# Designing an antibody Fv against a DUF4326 protein

The target was a DUF4326 domain-containing protein from a marine sediment metagenome, or possibly one domain of it. Its binding site combined a positively charged patch with an aromatic-rich strand and neighboring loops.

Target sequence: MEKVVNIGIVNGIRPYYDIYIGRGLYYPNARFSQSKWHNPFRVKKFGLKKALELYEKHIRNNVRLWNALHELKNKVLGCWCKPEPCHGDILIKLLKEKSEN

Starting Fv: VH: EVQLVESGGGLVQPGGSLRLSCAASGYTSKIIGTNWVRQAPGKGLEWVGWIDVYTGEPTYAADFKRRFTFSLDTSKSTAYLQMNSLRAEDTAVYYCAKNFRDEDYGNNALEVWGQGTLVTVSS VL: DIQMTQSPSSLSASVGDRVTITCSASQDINEELNWYQQKPGKAPKVLIYFADDLESGVPSRFSGSGSGTDFTLTISSLQPEDFATYYCQQNLGFPKTFGQGTKVEIK

Computed backbone of the complex, before any changes:
């Protein structure tokens, strides 16, 4: 079952994840290359609700991303946003929708 | 509404030590880090490093890693910069600046800055 | 470290002029580029984050563009209060490096 986790360090340990879904970020001892799944719609600019609406349209309208959703099946998705709602929740929603069709 | 005040600057001899403070008021839970940025007279901005407010983990620019130490006192909403083995080239205005959490990305621009505190390293 | 190079180092312009400042990164930084304005004797303030997102309260004559390695700050009609030094800063990697600054002087 796929899920979204916050990958911020907890007690010196980064939580387990399979696929990073965020923006590029390079720490001295950890490199997070920008994911094709990152949300290009900034919450600060659009607000959370609108950012997620735009993100959903982004995935649906991008043939490469839409066809790649199966890659997320049974994967732990790493982000910085949980426990808040985020674009990872949209990915899981769309994966379930695609699997049911 | 978040306001930052630096203090602790002053005149110190080469080889000396100094501790700077960055006191915050109007704090919100969305702040994720305290950054230190310095500016030598007539020069540009130089990022010194930052400390993550949730983990307490510091990250330093390489030139400062051995001589400067960041710490936090969360009970006082204050971050500290301990400077040791000071040199003339450390003479600068030192700013603290805070970045806010972005739900899609944990780090963002330096959105709130203090007024700066002057450190002069001279005999 | 990711190096940021600004151009020009300084410029003089008249009120009403269109001003363009560029910033080049030593590697691809996606859209992780911020712009700051600093007036003499004051702390910097953020103008633009994420290459093109205008900070609240910043006049609409300021705009940013670019991605990857090449970025531009534009002031569409220079005003007397825009006399300042402008800095870019990359936000992709630690250390969070600044450009060397561009001083804008009003003729």
């Amino acid at each position: 079952m796929e899920k979204v986790v916050n990958i911020g360090i907890v007690n010196g340990i980064r939580p387990y994840y399979d696929i990073y879904i965020g923006r590029g970020l390079y720490y001295p001892n950890a490199r997070f290359s920008q994911s094709k799944w990152h949300n290009p719609f900034r919450v600060k600019k659009f607000g959370l609700k609108k950012a997620l609406e735009l993100y959903e349209k982004h995935i649906r309208n991008n043939v490469r991303l839409w066809n790649a959703l199966h890659e997320l099946k049974n994967k732990v998705l790493g982000c910085w946003c949980k426990p808040e709602p985020c674009h990872g929740d949209i990915l899981i929603k769309l994966l379930k929708e695609k699997s049911e069709n | 509404e978040v306001q930052l005040v630096e203090s602790g600057g002053g005149l110190v001899q080469p080889g000396g030590s100094l501790r700077l403070s960055c006191a915050a008021s109007g704090y919100t839970s969305k702040i994720i880090g305290t950054n230190w940025v310095r500016q030598a007279p007539g020069k540009g901005l130089e990022w010194v490093g930052w400390i993550d407010v949730y983990t307490g983990e510091p990250t330093y620019a390489a030139d400062f890693k051995r001589r400067f130490t960041f710490s936090l006192d969360t009970s006082k909403s204050t971050a500290y910069l301990q400077m040791n083995s000071l040199r003339a080239e450390d003479t600068a205005v030192y700013y603290c600046a805070k970045n806010f959490r972005d739900e899609d990305y944990g780090n963002n621009a330096l959105e709130v800055w203090g007024q700066g505190t002057l450190v002069t390293v001279s005999s | 470290d990711i190096q940021m190079t600004q151009s020009p180092s300084s410029l003089s312009a008249s009120v009403g002029d269109r001003v363009t400042i560029t910033c080049s990164a030593s590697q691809d930084i996606n859209e992780e580029l911020n712009w700051y304005q600093q007036k003499p004797g004051k702390a910097p303030k953020v103008l633009i984050y994420f290459a093109d997102d205008l900070e609240s309260g910043v006049p609409s004559r300021f705009s940013g563009s670019g991605s990857g390695t090449d970025f531009t700050l534009t002031i569409s009609s220079l005003q007397p209060e825009d006399f300042a030094t402008y800095y870019c800063q990359q936000n992709l990697g630690f250390p969070k490096t600044f450009g060397q600054g561009t001083k804008v002087e009003i003729k």

All structures and binding effects described here came from computation, not experiment. Numbering is sequential along each chain. HC and LC mark the antibody's heavy- and light-chain residues, and unmarked residues belong to the target.

At the start, acidic antibody residues paired with Arg23, Lys44 and Lys45, while CDR-L3 lay along Gly24 to Pro28. Each design was built from, and compared with, the best so far, called the current lead.

## The basic patch, CDR-L3 and the edge of CDR-H3

LC Y49E was predicted to stabilize the complex. This framework tyrosine had rested against Lys44, whereas glutamate formed salt bridges with both Arg42 and Lys44. HC Asn108 also gained a hydrogen bond to Arg42. A negative charge between two positive ones probably explained the gain, and this design became the current lead.

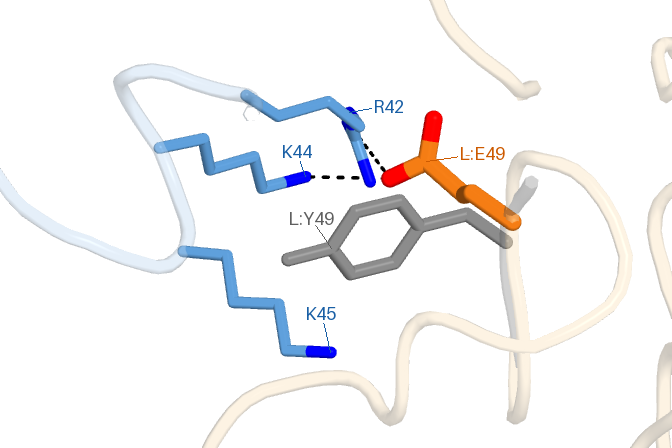
LC Y49E beside Arg42, Lys44 and Lys45, with the old side chain gray, the new one orange and target residues blue. Here and below, any dashes link polar atoms that lie close in one sampled model; the text goes by what most predictions agree on, which may be fewer bonds.

LC F94L was predicted to destabilize the complex. In CDR-L3, phenylalanine had covered Tyr26, Tyr27 and Pro28. Leucine kept the backbone hydrogen bond to Tyr26 but packed only against Pro28, and HC Thr55 lost contact with Ile9. The ring apparently suited this aromatic surface better, and it was retained.

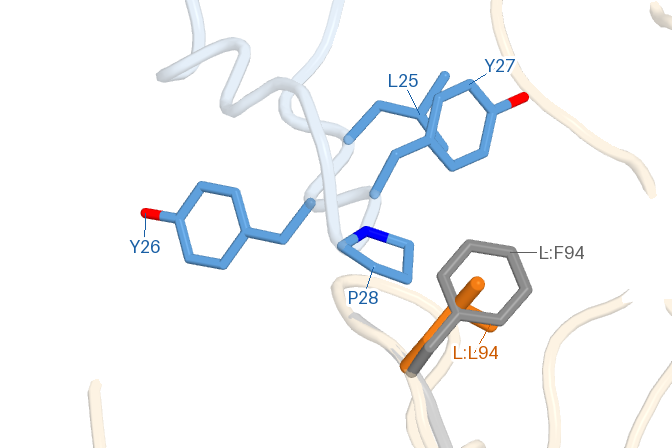
LC F94L beside Leu25, Tyr26, Tyr27 and Pro28.

HC D104N left predicted stability essentially unchanged. The CDR-H3 aspartate had hydrogen-bonded to Asn39, while asparagine only grazed Val43, Cys86 and His87. Neither the charge nor that bond seemed essential, but the change was not adopted.

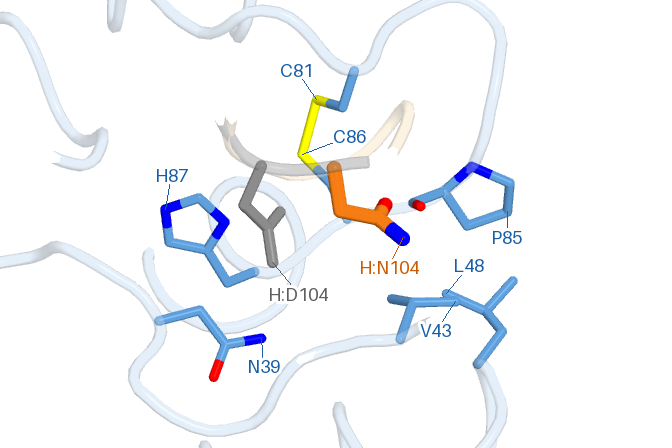
HC D104N near Asn39, Val43, Cys86 and His87.

With LC L92M, the prediction was a less stable complex. Both residues lay against Gly24 and Tyr26 and made a backbone hydrogen bond to Tyr26, so the contacts did not explain the loss. Branched leucine may have fitted more snugly than flexible methionine, and it stayed.

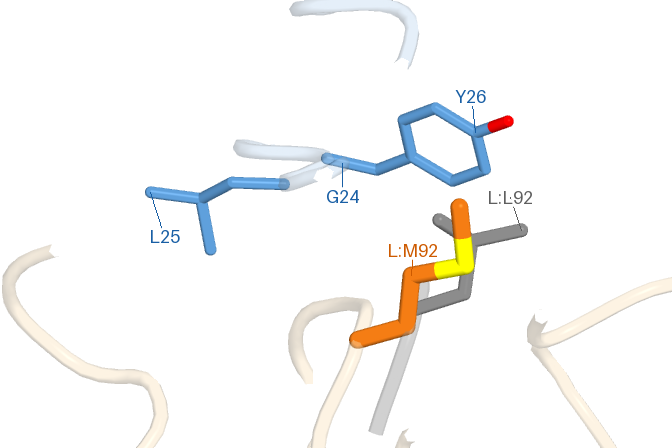
LC L92M beside Gly24, Leu25 and Tyr26.

## The loops around Arg23 and Arg42

HC Y105W + LC E32P + LC F94V was predicted to destabilize the complex strongly. HC Tyr105, in CDR-H3, had contacted Arg23 and Arg42 and hydrogen-bonded to the Asn39 backbone. Tryptophan lay against Trp80 instead, and the antibody shifted. Proline removed the CDR-L1 salt bridge to Arg23, and valine lost the backbone bond to Tyr26. New links from LC Glu31 to Arg23 and HC Asn107 to Gly24 evidently did not compensate, and the design was dropped.

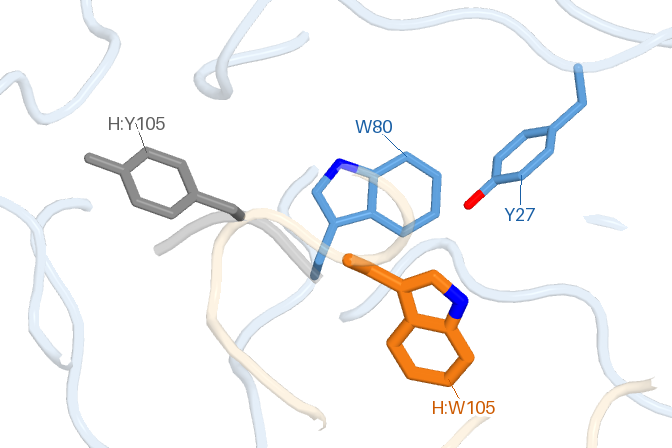
HC Y105W near Tyr27 and Trp80, with the old binder overlaid on the new pose.

HC Y105T + LC E31D + LC F50Y also lowered predicted stability. Threonine kept only the Arg23 contact, and HC Asn108 lost its bond to Arg42. LC Asp31 gained a salt bridge to Arg23, while LC Tyr50 met both arginines as phenylalanine had. A looser hold on Arg42 may have outweighed the new charge pair. The current lead stood.

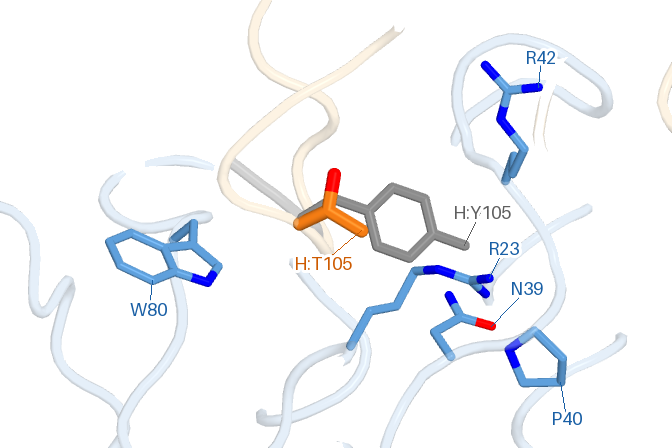
HC Y105T near Arg23, Asn39, Pro40 and Arg42.

HC Y105K made no appreciable difference to predicted stability and was not kept. Lysine gave up Arg42 and Asn39 but lay along Arg23 and Leu25 and hydrogen-bonded to the Gly24 backbone, while HC Glu103 gained packing against Cys81. These contacts perhaps offset repulsion from Arg23. An aromatic ring was evidently optional here.

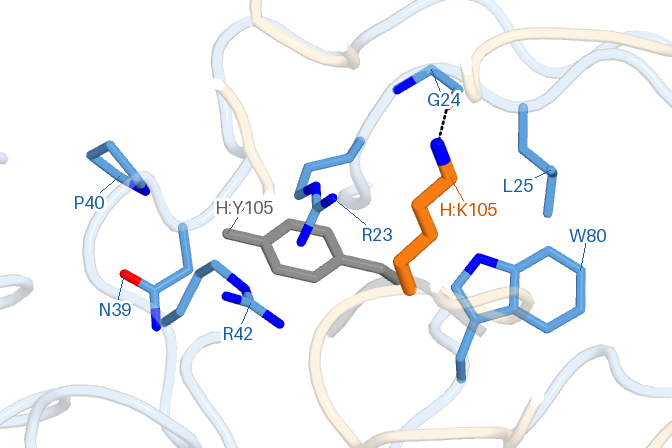
HC Y105K near Arg23, Gly24, Leu25 and Arg42.

HC T55D + LC D52F + LC L92T was predicted to destabilize the complex and was discarded. In CDR-H2, aspartate traded packing against Ile9 for a hydrogen bond to Tyr27. LC position 52 made no lasting contact either way. LC Thr92 held Tyr26 but no longer reached Gly24, and LC Asn30 lost Gln34. Reduced packing was a plausible cause, though no change was isolated.

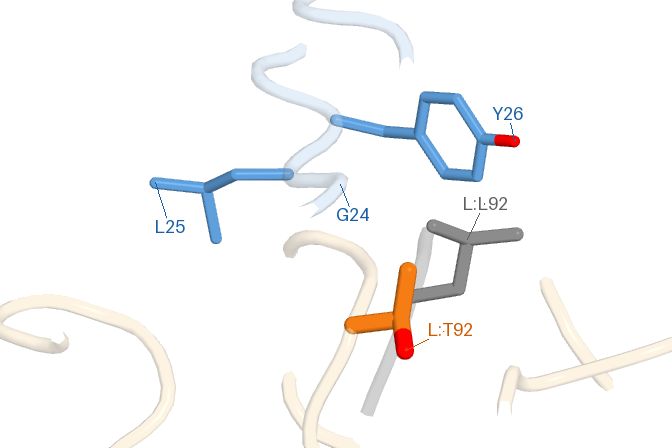
LC L92T beside Gly24, Leu25 and Tyr26.

For HC D102S + HC E103P + LC F94L, predicted stability again fell. Serine removed the salt bridge that HC Asp102 made with Arg42 in the current lead. Proline preserved the Val43 contact and the backbone bond to Cys81. LC Leu94, already unfavorable alone, lost packing against Tyr26, so the missing charge could not take all the blame. None of these changes was kept.

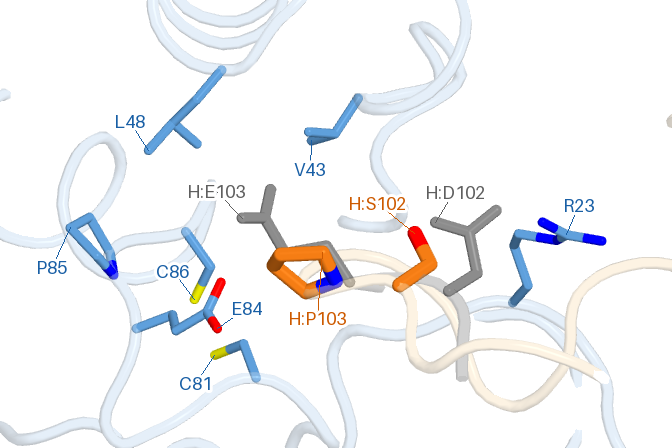
HC E103P and HC D102S near Arg23, Val43, Leu48 and Cys81.

## Trp80 and the arginine pair

HC G106W was predicted to be roughly neutral. Glycine in CDR-H3 had only brushed Trp80, whereas tryptophan packed against it and hydrogen-bonded to Tyr27. HC Asp104 also gained a bond to the Val43 backbone. The extra contacts brought no clear benefit, perhaps because the loop paid a conformational cost, and glycine stayed.

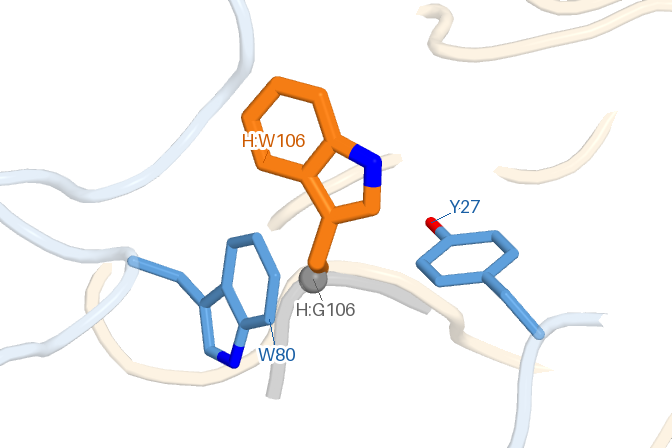
HC G106W beside Tyr27 and Trp80.

LC F50M likewise left predicted stability about level. Methionine in CDR-L2 lay against Arg23 and Arg42 just as the ring had, suggesting that nonpolar bulk was sufficient. The current lead was unchanged.

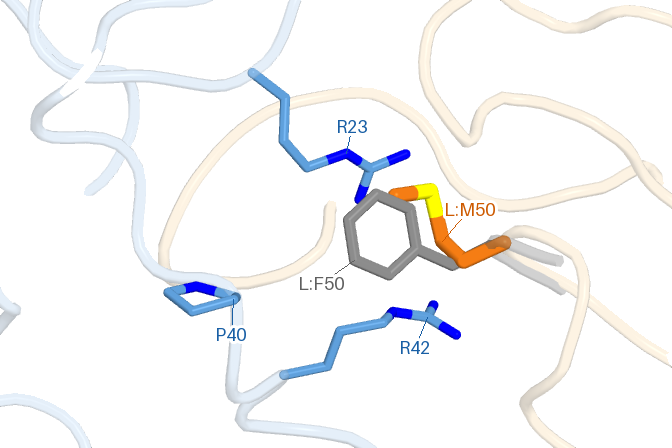
LC F50M near Arg23, Pro40 and Arg42.

HC D52Q + HC Y105F + LC L92F was predicted to destabilize the complex severely. HC Gln52 lost a marginal Tyr27 contact, and LC Phe92 lost Gly24. HC Phe105, lacking the hydroxyl, left the arginines and Asn39 for Trp80 and Cys81. The antibody shifted, gaining CDR-H2 contacts with Gly8, Ile9 and Pro83 but losing others with Pro28, Gln34 and Arg42. The cause could not be assigned to one change, and the design was dropped.

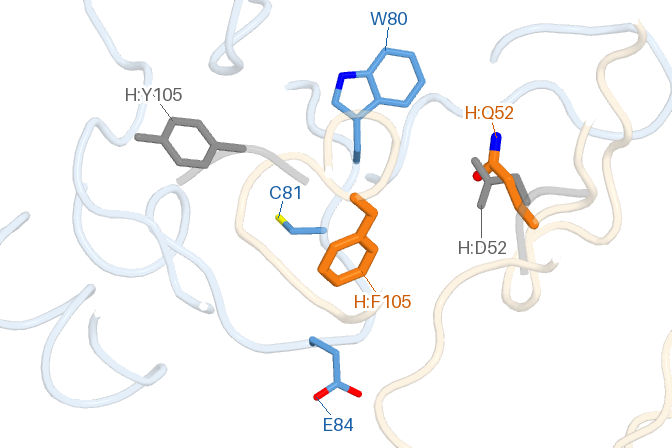
HC Y105F and HC D52Q near Trp80, Cys81 and Glu84, with the old binder overlaid on the new pose.

## CDR-H3 and the strand around Tyr26

HC D102E + HC Y105Q + LC N30Y was predicted to stabilize the complex. The longer glutamate kept the Arg42 salt bridge and added a hydrogen bond to the Val43 backbone. Glutamine retained only the Arg23 contact. In CDR-L1, where asparagine had touched Gln34, tyrosine also covered Gly24 and hydrogen-bonded to Tyr26. Greater reach at HC 102 and LC 30 may have helped, but their shares were unresolved. This design became the current lead.

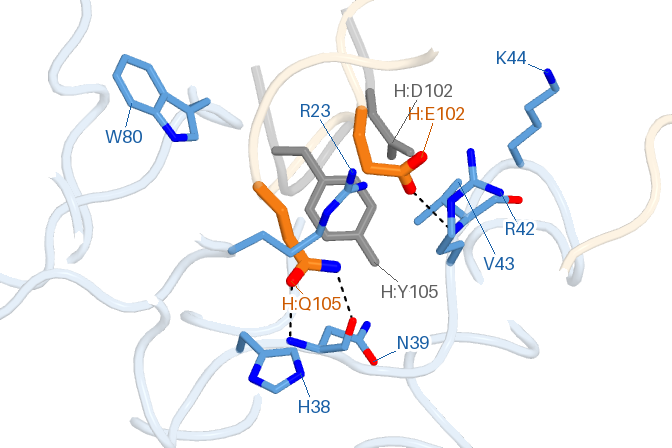
HC Y105Q and HC D102E near Arg23, Asn39, Arg42 and Val43.

HC T59P + HC E103L + LC L92F reduced predicted stability and was set aside. Proline lost a faint Pro28 contact, leucine added packing against Val43 and Leu48, and CDR-H2 gained links to Ile9, Arg14 and Tyr27. LC Phe92 kept leucine's contacts, but LC Tyr30 lost Gly24 and its bond to Tyr26, possibly through crowding by the new ring.

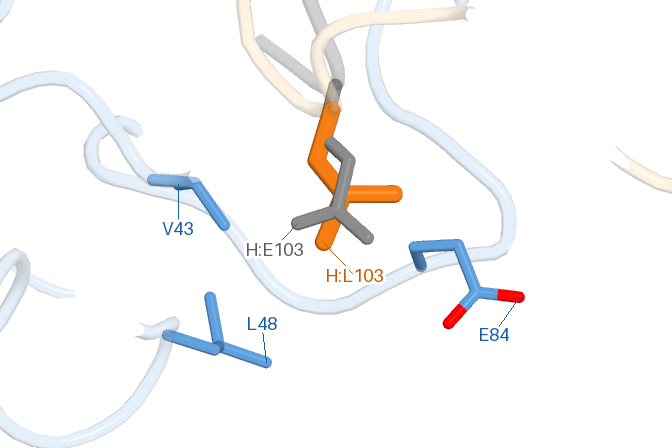
HC E103L near Val43, Leu48 and Glu84.

HC E102S + HC E111G + LC L92A brought a large predicted destabilization. The CDR-H3 changes removed salt bridges to Arg42 and Lys44 and the bond to Val43, while alanine fell short of Gly24. Added light-chain packing against Tyr26, Lys44 and Lys45 apparently could not replace these, and the current lead stood.

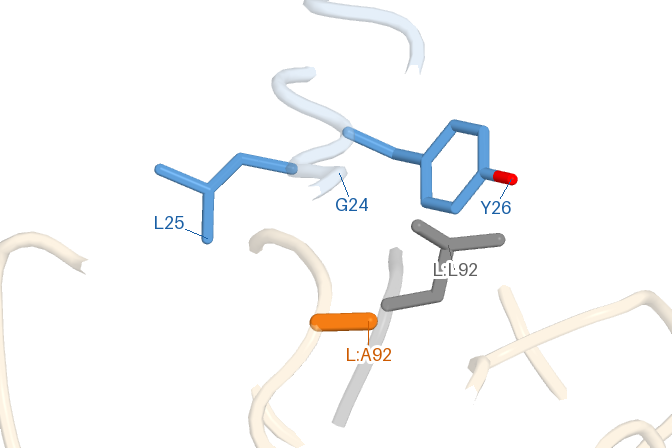
LC L92A beside Gly24, Leu25 and Tyr26.

HC W50G + HC Q105Y + LC L92F was predicted to destabilize the complex markedly. Restored HC Tyr105 contacted Arg23 and Asn39 through Arg42, and HC Tyr54 gained Leu25, Tyr27 and Trp80. However, LC Phe92 lost Gly24 and the backbone bond to Tyr26, and LC Tyr30 lost its hold on both residues. HC Trp50 had only skimmed Tyr27, but removing so large a side chain may have left the loops unsupported. These changes were discarded.

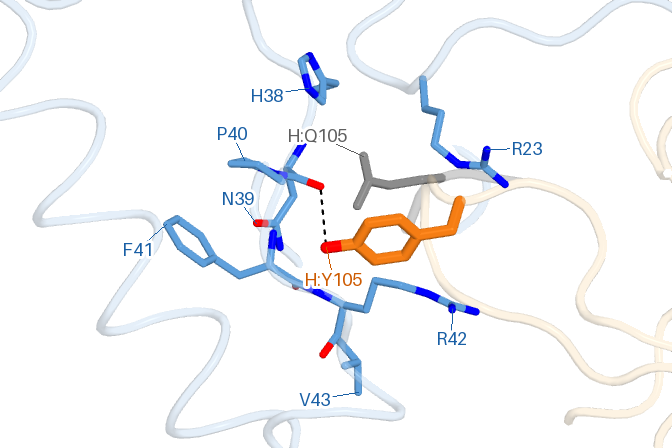
HC Q105Y beside Arg23, Asn39, Pro40, Phe41 and Arg42.

## What the target wanted

The best design carried HC D102E + HC Y105Q + LC N30Y + LC Y49E. Its interface was modelled with confidence, and the complex was predicted to be far more stable than the starting one.

Final Fv: VH: EVQLVESGGGLVQPGGSLRLSCAASGYTSKIIGTNWVRQAPGKGLEWVGWIDVYTGEPTYAADFKRRFTFSLDTSKSTAYLQMNSLRAEDTAVYYCAKNFREEDQGNNALEVWGQGTLVTVSS VL: DIQMTQSPSSLSASVGDRVTITCSASQDIYEELNWYQQKPGKAPKVLIEFADDLESGVPSRFSGSGSGTDFTLTISSLQPEDFATYYCQQNLGFPKTFGQGTKVEIK

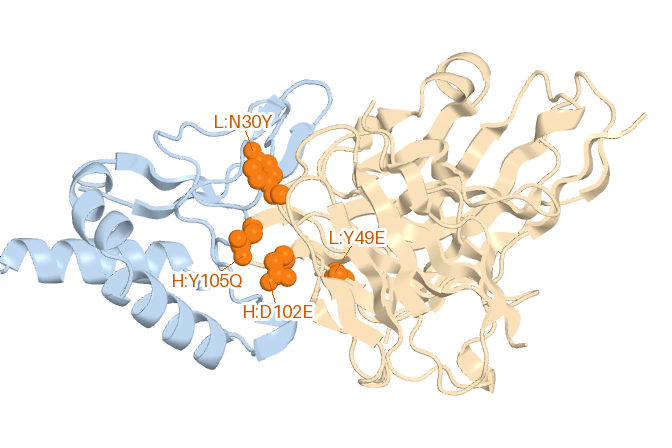
The final complex, with the target pale blue, the binder pale orange and side chains that differ from the start as orange spheres.

The predictions favored acidic side chains facing the basic patch. LC Glu49, the only change that helped on its own, bridged Arg42 and Lys44. HC Glu102, HC Glu111, LC Asp53 and LC Glu55 completed the network around Arg42, Lys44 and Lys45, while LC Glu32 paired with Arg23.

Along Gly24 to Pro28, they favored leucine at LC 92 and phenylalanine at LC 94, both backbone-bonded to Tyr26, with LC Tyr30 alongside. LC 50 accepted phenylalanine or methionine, and HC 105 accommodated tyrosine, lysine or glutamine, all in contact with Arg23.

The predictions argued against replacing LC Leu92, shrinking LC Phe94, or accepting combinations that stripped acids from the basic patch or shifted HC 105 toward Trp80. Extra contacts elsewhere did not make up for such losses.